# Substitutions in a nanobody against an Oscillospiraceae N-acetyltransferase

An aspartate on a loop marked one edge of the site on the target, an N-acetyltransferase from Oscillospiraceae. Beyond it lay helices and strands that mixed hydrophobic and charged side chains. Every structure and outcome here came from computation rather than measurement.

Target sequence: MNMVTLKPAGLEDAEALLAVQKLAFNALLEKYQDYDTNPAMELLSNLRRKLSERDYYFILLDGREVGYVGVKHTESALHITPIGIMPECQGRGVGHKAMLLLEELYPENQRWSLGTILQEPGLCRFYESLGYRRTGEVTNIRPGMDEVGYEKVIEREKG

Starting nanobody: QVQLQESGGGLVQAGGSLRLSCTASGRTFSRYVMGWFRQAPGKDREFVAAILPSGGSTDNAGSVKGRFTISRDNAKNTVYLQMNSLKPEDTAVYYCAAFEPGGFSLRHDFDYWGQGTQVTVSS

This is the structural model for those sequences.
Amino acid sequence: MNMVTLKPAGLEDAEALLAVQKLAFNALLEKYQDYDTNPAMELLSNLRRKLSERDYYFILLDGREVGYVGVKHTESALHITPIGIMPECQGRGVGHKAMLLLEELYPENQRWSLGTILQEPGLCRFYESLGYRRTGEVTNIRPGMDEVGYEKVIEREKG
Amino acid sequence: QVQLQESGGGLVQAGGSLRLSCTASGRTFSRYVMGWFRQAPGKDREFVAAILPSGGSTDNAGSVKGRFTISRDNAKNTVYLQMNSLKPEDTAVYYCAAFEPGGFSLRHDFDYWGQGTQVTVSS
């Protein structure tokens, strides 16, 4: 059975989290050569800082760490920055299940936001299938690579 | 642990130009995405421009595209905003901001903020 769960990550997990992050994003780094921004280039010291300020979770598949997701609290939304799944686990519904579980962890939140790569139609379709819609924000990262903004508004009945 | 200090604000006549500067403390300036935001009285803070660590890629809000140019000098730990063809609606407090990247949310990942500098554009 392919059981997806989320496990909170803390400062003591920083090295393991960075290792997962590098594996999850290395293929995009090779494709886009976005050395300034790609998560695979993140320094351990910066990830430790983020762990003290943001919510991070390992994504587990049958108890094995296969990805991670970071959540930044903003005034208007919970911002996903980012979600990464190891290559051998991609295309198997792991990311989809992880995103739904993440939403359940924040039942009072009504708005999610994130960015993805405009030139990756599979990533765009992934978020759209989860109910995300484009915000109209587009940011050029480098030639041939643009970040496109997405948001999801969750309408909840009174309690 | 980055401290940001803006300078160069002031009063300028519509159609004029102004150049803002922001100096960052710290040894890792060259790794930061640097940005400018602004907030007019009674309005939400809005994104103005951002520049990647290498200085090669920039992004500008539609309302300032073609008029404002962000640039950086990593040797001086300084980011600039050249503001041309200023309009009264550009009047705001302008904030320098920074983050060290590890994600794709260029406009929404800013963690460090300056104190702001006032820009007033008279009609």

Numbering is sequential along each chain, not by an antibody scheme. In the starting model, the binder's CDR2 met that aspartate, target D36, while CDR3 made most of the other contacts. Each design was built on, and compared with, the best so far, called the baseline.

## 1. L52A and R107N

The L52A and R107N substitutions together were predicted to reduce affinity sharply. Binder L52, in CDR2, had rested against target I141, and R107, in CDR3, against target E137. The variant could not be placed reliably on the target. Both side chains became shorter and a positive charge was lost, but their effects could not be separated.

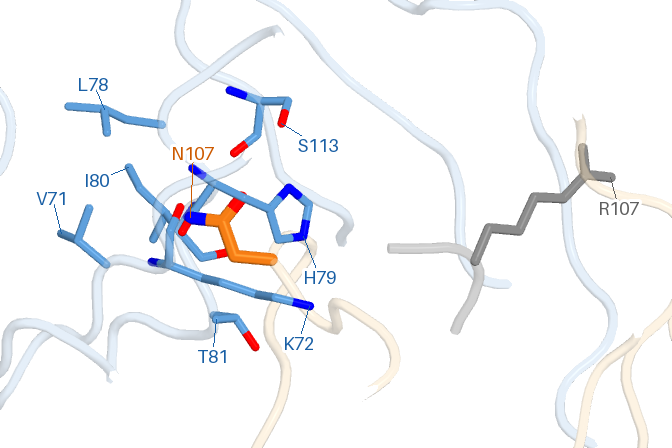
R107N laid onto the earlier pose near target K72, H79 and T81, with the old side chain gray, the new one orange and target residues blue. Here and below, any dashes link polar atoms that lie close in one sampled model; the description keeps to bonds found in a majority of the models.

## 2. R107Y

Predicted affinity for R107Y showed a large decline from the baseline, again without a dependable pose. Tyrosine kept much of the bulk but none of the charge. With design 1, this suggested that a flexible, positive side chain suited the area around target E137, although no salt bridge had been modelled there.

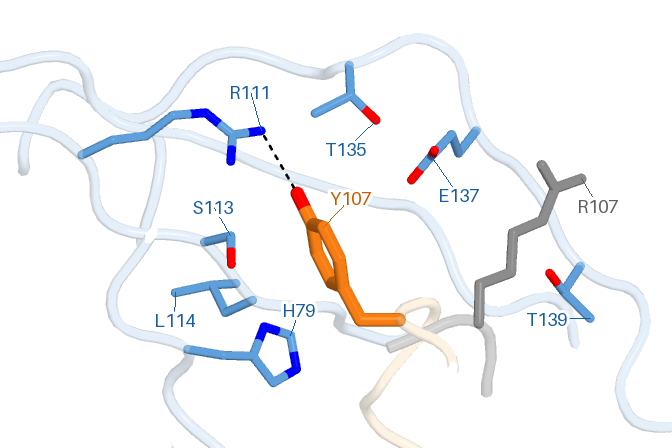
R107Y near target H79, E137 and T139.

## 3. F104L

For the binder carrying F104L, predicted association was strongly disfavored. The CDR3 phenylalanine had sat among target F25, P39, I117 and M145, a hydrophobic pocket. The leucine variant yielded no trustworthy placement, perhaps because its smaller side chain could not fill the space.

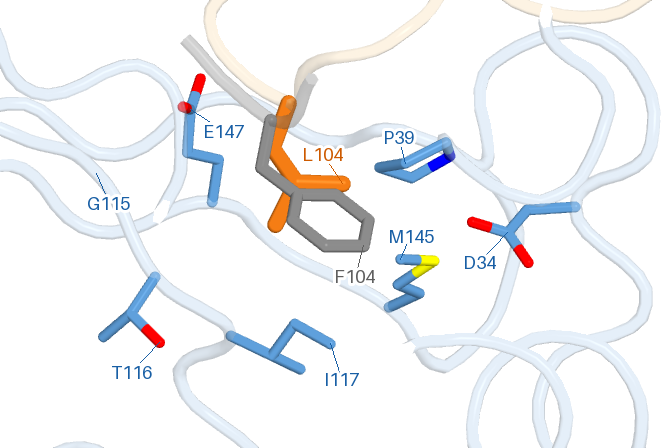
F104L near target P39, I117 and M145.

## 4. D59S

D59S left the binder's modelled hold on the target tighter. The CDR2 aspartate had touched and hydrogen-bonded target T139, whereas serine bonded to the backbone of N140. A small, neutral hydroxyl may have suited this strand better.

The interface also rearranged. Binder L52 moved from target I141 to D36, and binder G102 gained hydrogen bonds to target T37 and K50. The bonds from binder E100 to target N46 and binder S105 to target H79 disappeared. D59S was carried forward.

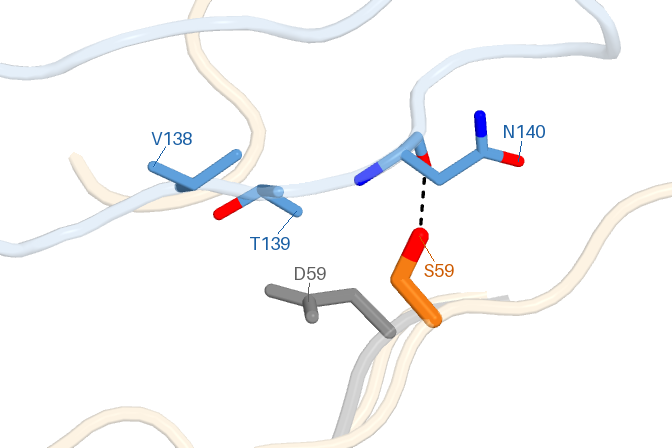
D59S beside target V138, T139 and N140.

## 5. F99K

The F99K variant was predicted to be an equivalent binder. Neither side chain at this CDR3 position touched the target consistently, which may explain why so different a residue was tolerated. Nearby, the backbone hydrogen bond to target T37 passed from binder G102 to F104. The baseline kept F99.

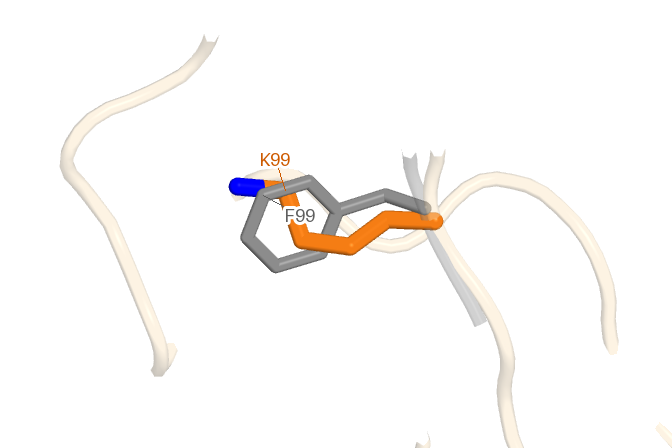
F99K, with no target residue close enough to draw.

## 6. S57M and E100L

After S57M and E100L, the predicted interface was much less stable. Binder S57, in CDR2, had only grazed target I141, R142 and P143, while E100, in CDR3, had leaned on target N46. Both polar residues became hydrophobic, and the model gave no credible pose. Neither substitution could be blamed individually.

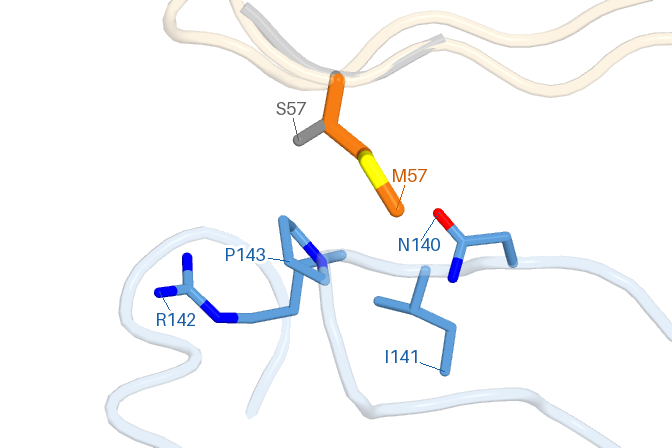
S57M laid onto the earlier pose near target N140, I141, R142 and P143.

## 7. P53A

The P53A substitution enhanced predicted affinity. The CDR2 proline had lain against target D36, and alanine instead formed a backbone hydrogen bond to it. Proline lacks an amide hydrogen, so replacing it with a small residue plausibly supplied a donor for the aspartate without adding bulk. P53A joined D59S in the baseline.

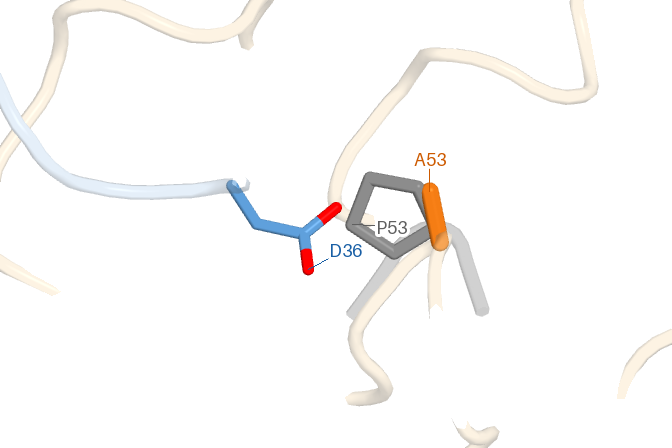
P53A beside target D36.

## 8. L52S and F104W

With L52S and F104W, predicted affinity declined. Binder L52 had pressed against target D36, which serine only brushed, and binder S54 lost its hydrogen bonds to the same aspartate.

In this baseline, binder F104 touched target G115, T116, I117, I141, M145 and E147. Tryptophan retained I117, reached toward F25, P39 and P82, and hydrogen-bonded to the backbones of T37 and G115. The decline could have come from the weakened CDR2 contact, the shifted ring or both.

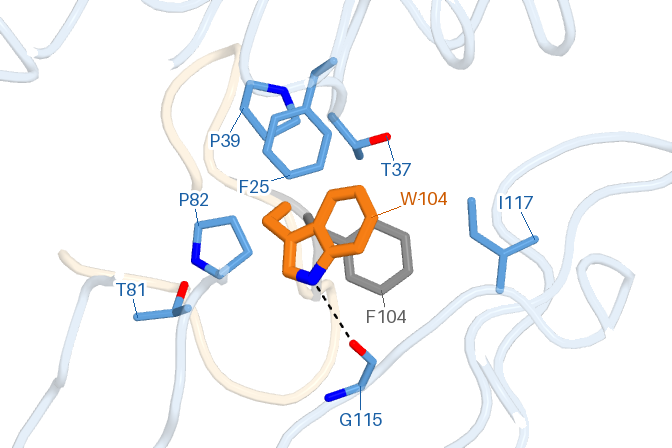
F104W among target F25, P39, P82, G115 and I117.

## 9. A53H

Modelled association of the binder carrying A53H was heavily disfavored. Histidine preserved alanine's backbone hydrogen bond to target D36 and added side-chain contact with it, so the contacts did not explain the loss. Since alanine had also outperformed proline, the position may have had little room to spare.

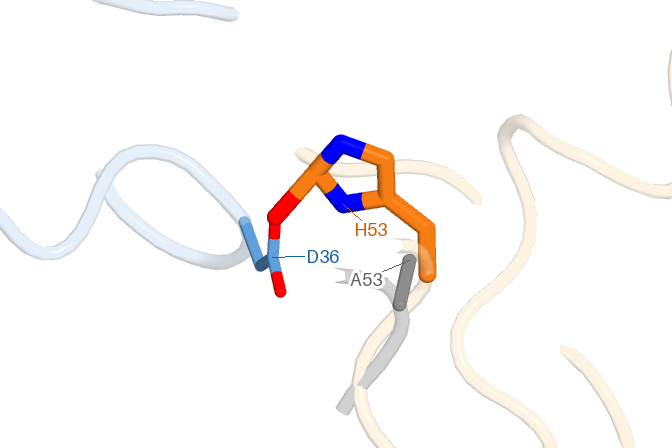
A53H beside target D36.

## 10. P101N

P101N loosened the binder's predicted hold. Both residues at this CDR3 position lay against target D36, so the contacts offered no explanation. Proline restricts backbone motion and may have helped keep the loop in shape.

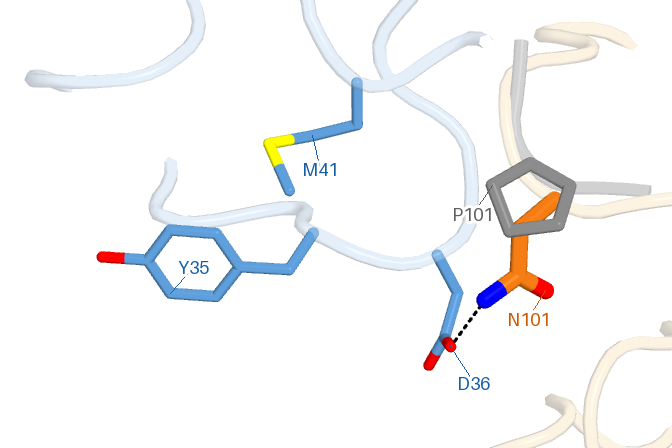
P101N near target Y35, D36 and M41.

## 11. L106H

The L106H variant was predicted to be a severely impaired binder. The CDR3 leucine had covered target T139 and I141. Histidine kept the backbone hydrogen bond to target E147 but turned toward H79 and bonded to E137. Binder F104 also lost target G115, T116 and I141, and binder D109 came close to the like-charged target E147. The new polar bond apparently could not replace hydrophobic contact along the strand.

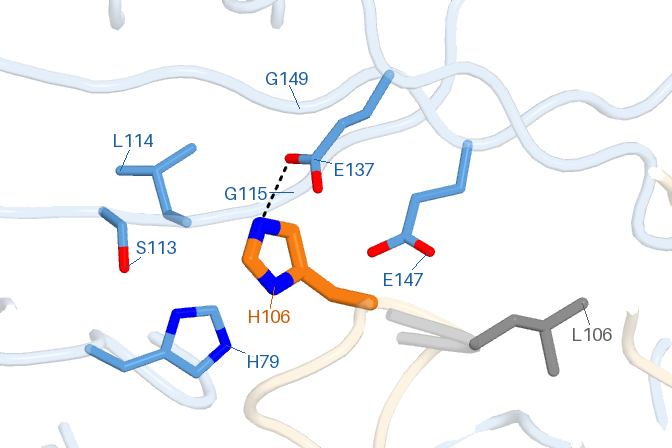
L106H near target H79, E137 and E147.

## 12. F104L

The modelled interface after F104L, now made on the baseline containing D59S and P53A, was far less stable. This time a pose was available: leucine touched only target P39 and I117, giving up phenylalanine's contacts with G115, T116, I141, M145 and E147. That supported the inference from design 3 that leucine underfilled the pocket.

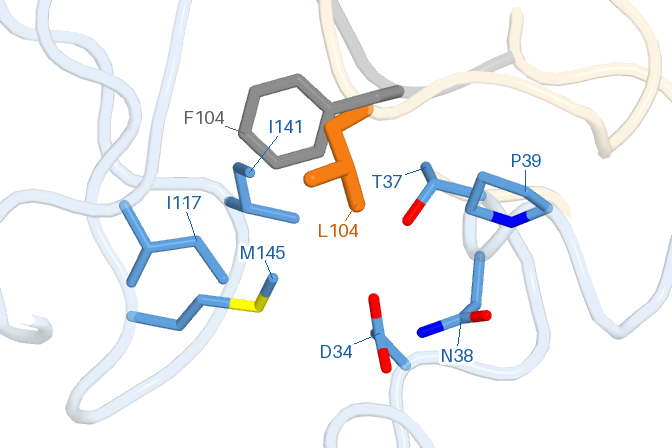
F104L near target P39, I117, I141 and M145.

## 13. E100F

The E100F substitution greatly reduced predicted affinity. Phenylalanine met target N46 just as glutamate had, but binder F104 shifted away from target I141 and E147 toward F25 and L28. A hydrophobic residue may have been ill suited to the polar helix surface at N46. That reading also fitted design 6, which included E100L.

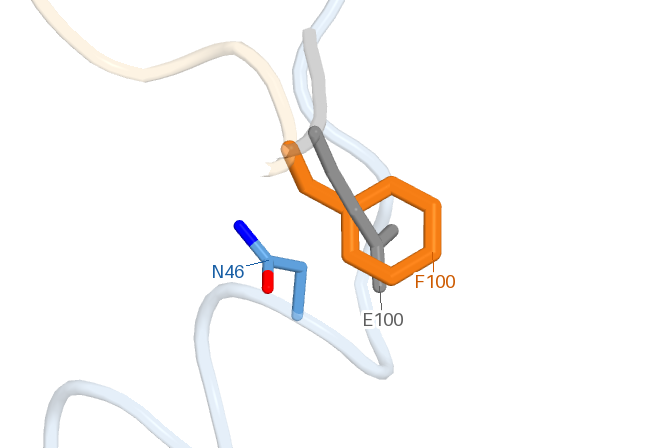
E100F beside target N46.

## 14. S59D and F104Y

Predicted affinity with S59D and F104Y fell below the baseline. Restoring aspartate at binder position 59 replaced the hydrogen bond to the target N140 backbone with simple contact. Tyrosine at 104 kept target I117 and M145, gained F25, L28 and P39, and hydrogen-bonded to D34 and N38, but left G115, T116, I141 and E147. Because S59D undid an earlier gain, the decline could not be assigned to tyrosine.

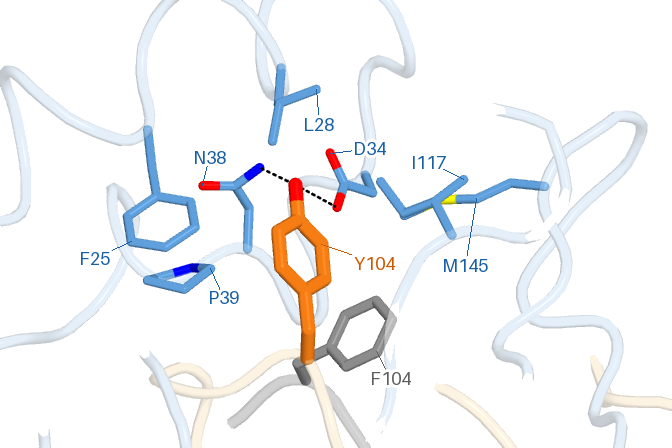
F104Y among target F25, L28, D34, N38, P39, I117 and M145.

## 15. S54Y and G103N

For the binder carrying S54Y and G103N, predicted association was favored over the baseline. In CDR2, tyrosine gave up serine's side-chain hydrogen bond to target D36, kept the backbone one, and lay against Y35 and D36. In CDR3, glycine had only skimmed target D36, T37 and K50, whereas asparagine hydrogen-bonded to K50.

Binder L52 also regained target I141, binder H108 bonded to target E137, and the salt bridge with target K72 passed from binder D111 to D109. Either substitution could have driven the gain, and both were carried forward.

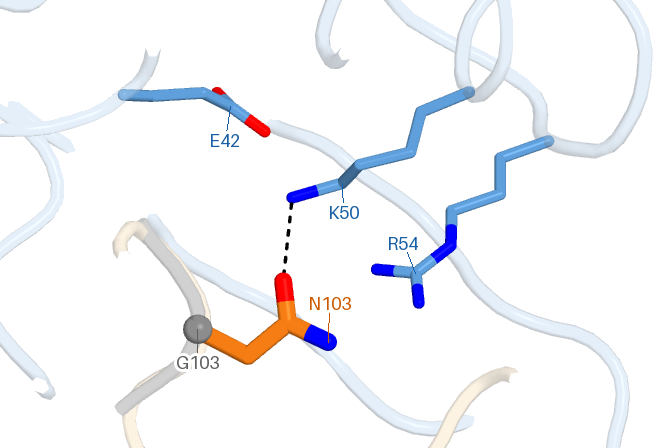
G103N near target E42, K50 and R54.

## 16. R31K

R31K left the predicted hold about as it was. The CDR1 arginine had made only glancing contact with target D36 and L43, and lysine made none that persisted. A charge-preserving change at the rim probably had little to disturb. The baseline kept R31.

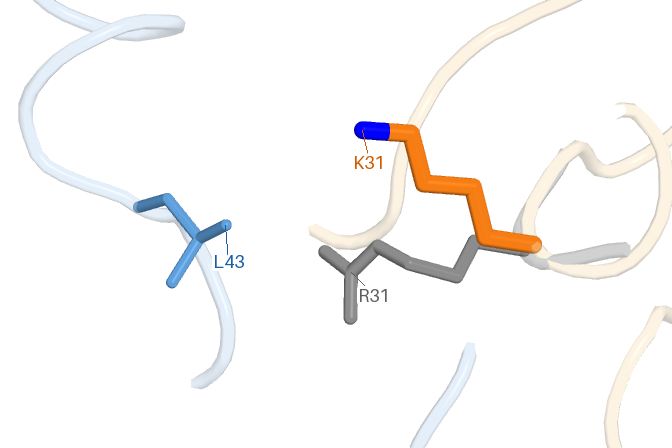
R31K near target L43.

## 17. F99K and N103S

The variant with F99K and N103S was predicted to be an impaired binder. Binder F99 now touched target T37, a contact that lysine lost. Serine at 103 traded asparagine's hydrogen bond to target K50 for a backbone bond to T37. Binder L52 also lost target I141, and binder F104 lost target E147.

The earlier neutrality of F99K pointed toward N103S as the cause. However, F99 had lacked a target contact then, so the attribution remained uncertain.

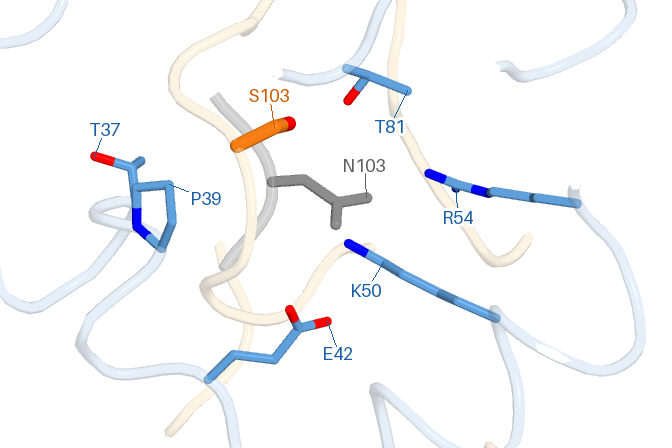
N103S near target T37, E42 and K50.

## 18. Y54R

The computed interface after Y54R was about as stable as before. Arginine reproduced tyrosine's contacts with target Y35 and D36, including the backbone hydrogen bond, and formed no salt bridge. Reach and backbone position therefore seemed to matter more than aromaticity or charge. The baseline kept Y54.

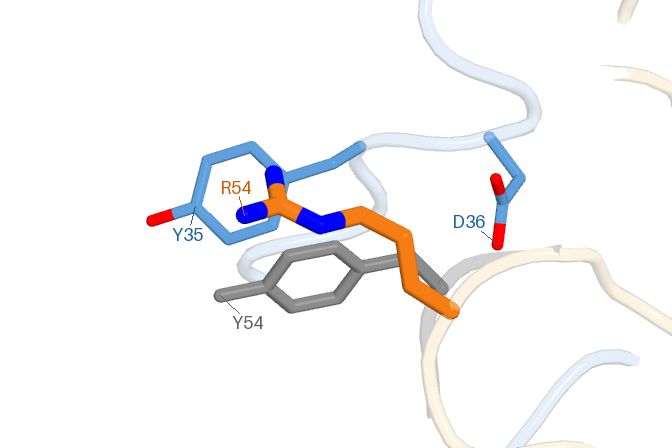
Binder Y54R beside target Y35 and D36.

## The best design and what the predictions favored

Design 15 was the best overall, carrying P53A, S54Y, D59S and G103N. Its interface was modelled with confidence, and it was predicted to bind far better than the starting nanobody.

Final sequence: QVQLQESGGGLVQAGGSLRLSCTASGRTFSRYVMGWFRQAPGKDREFVAAILAYGGSTSNAGSVKGRFTISRDNAKNTVYLQMNSLKPEDTAVYYCAAFEPGNFSLRHDFDYWGQGTQVTVSS

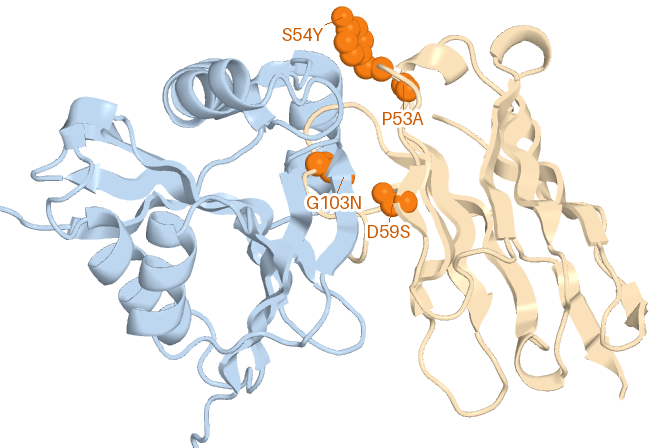
The final complex, with the target pale blue, the binder pale orange and the side chains that differ from the start as orange spheres.

In CDR3, the predictions favored phenylalanine at binder position 104 and leucine at 106, together covering the target strands around I117, T139 and I141. They also favored arginine at 107 near target E137, glutamate at 100 beside N46, and proline at 101 against D36. Asparagine at 103 reached target K50, though its benefit was never isolated. Binder H108 through Y112 supplied hydrogen bonds and salt bridges to target residues including R49, R54 and K72, but were never varied.

In CDR2, the predictions favored a small residue with a free backbone amide at 53, facing target D36, and serine at 59, facing the N140 backbone. Tyrosine and arginine served equally at 54 against target Y35. Leucine at 52 spanned target D36 and I141, although it was never changed alone.

The predictions argued against leucine at binder position 104, histidine at 53 or 106, tyrosine at 107, asparagine at 101, aspartate at 59 and hydrophobic residues at 100. Tryptophan and tyrosine at 104 appeared only in disfavored pairs, where their extra hydrogen bonds did not make up for what was lost.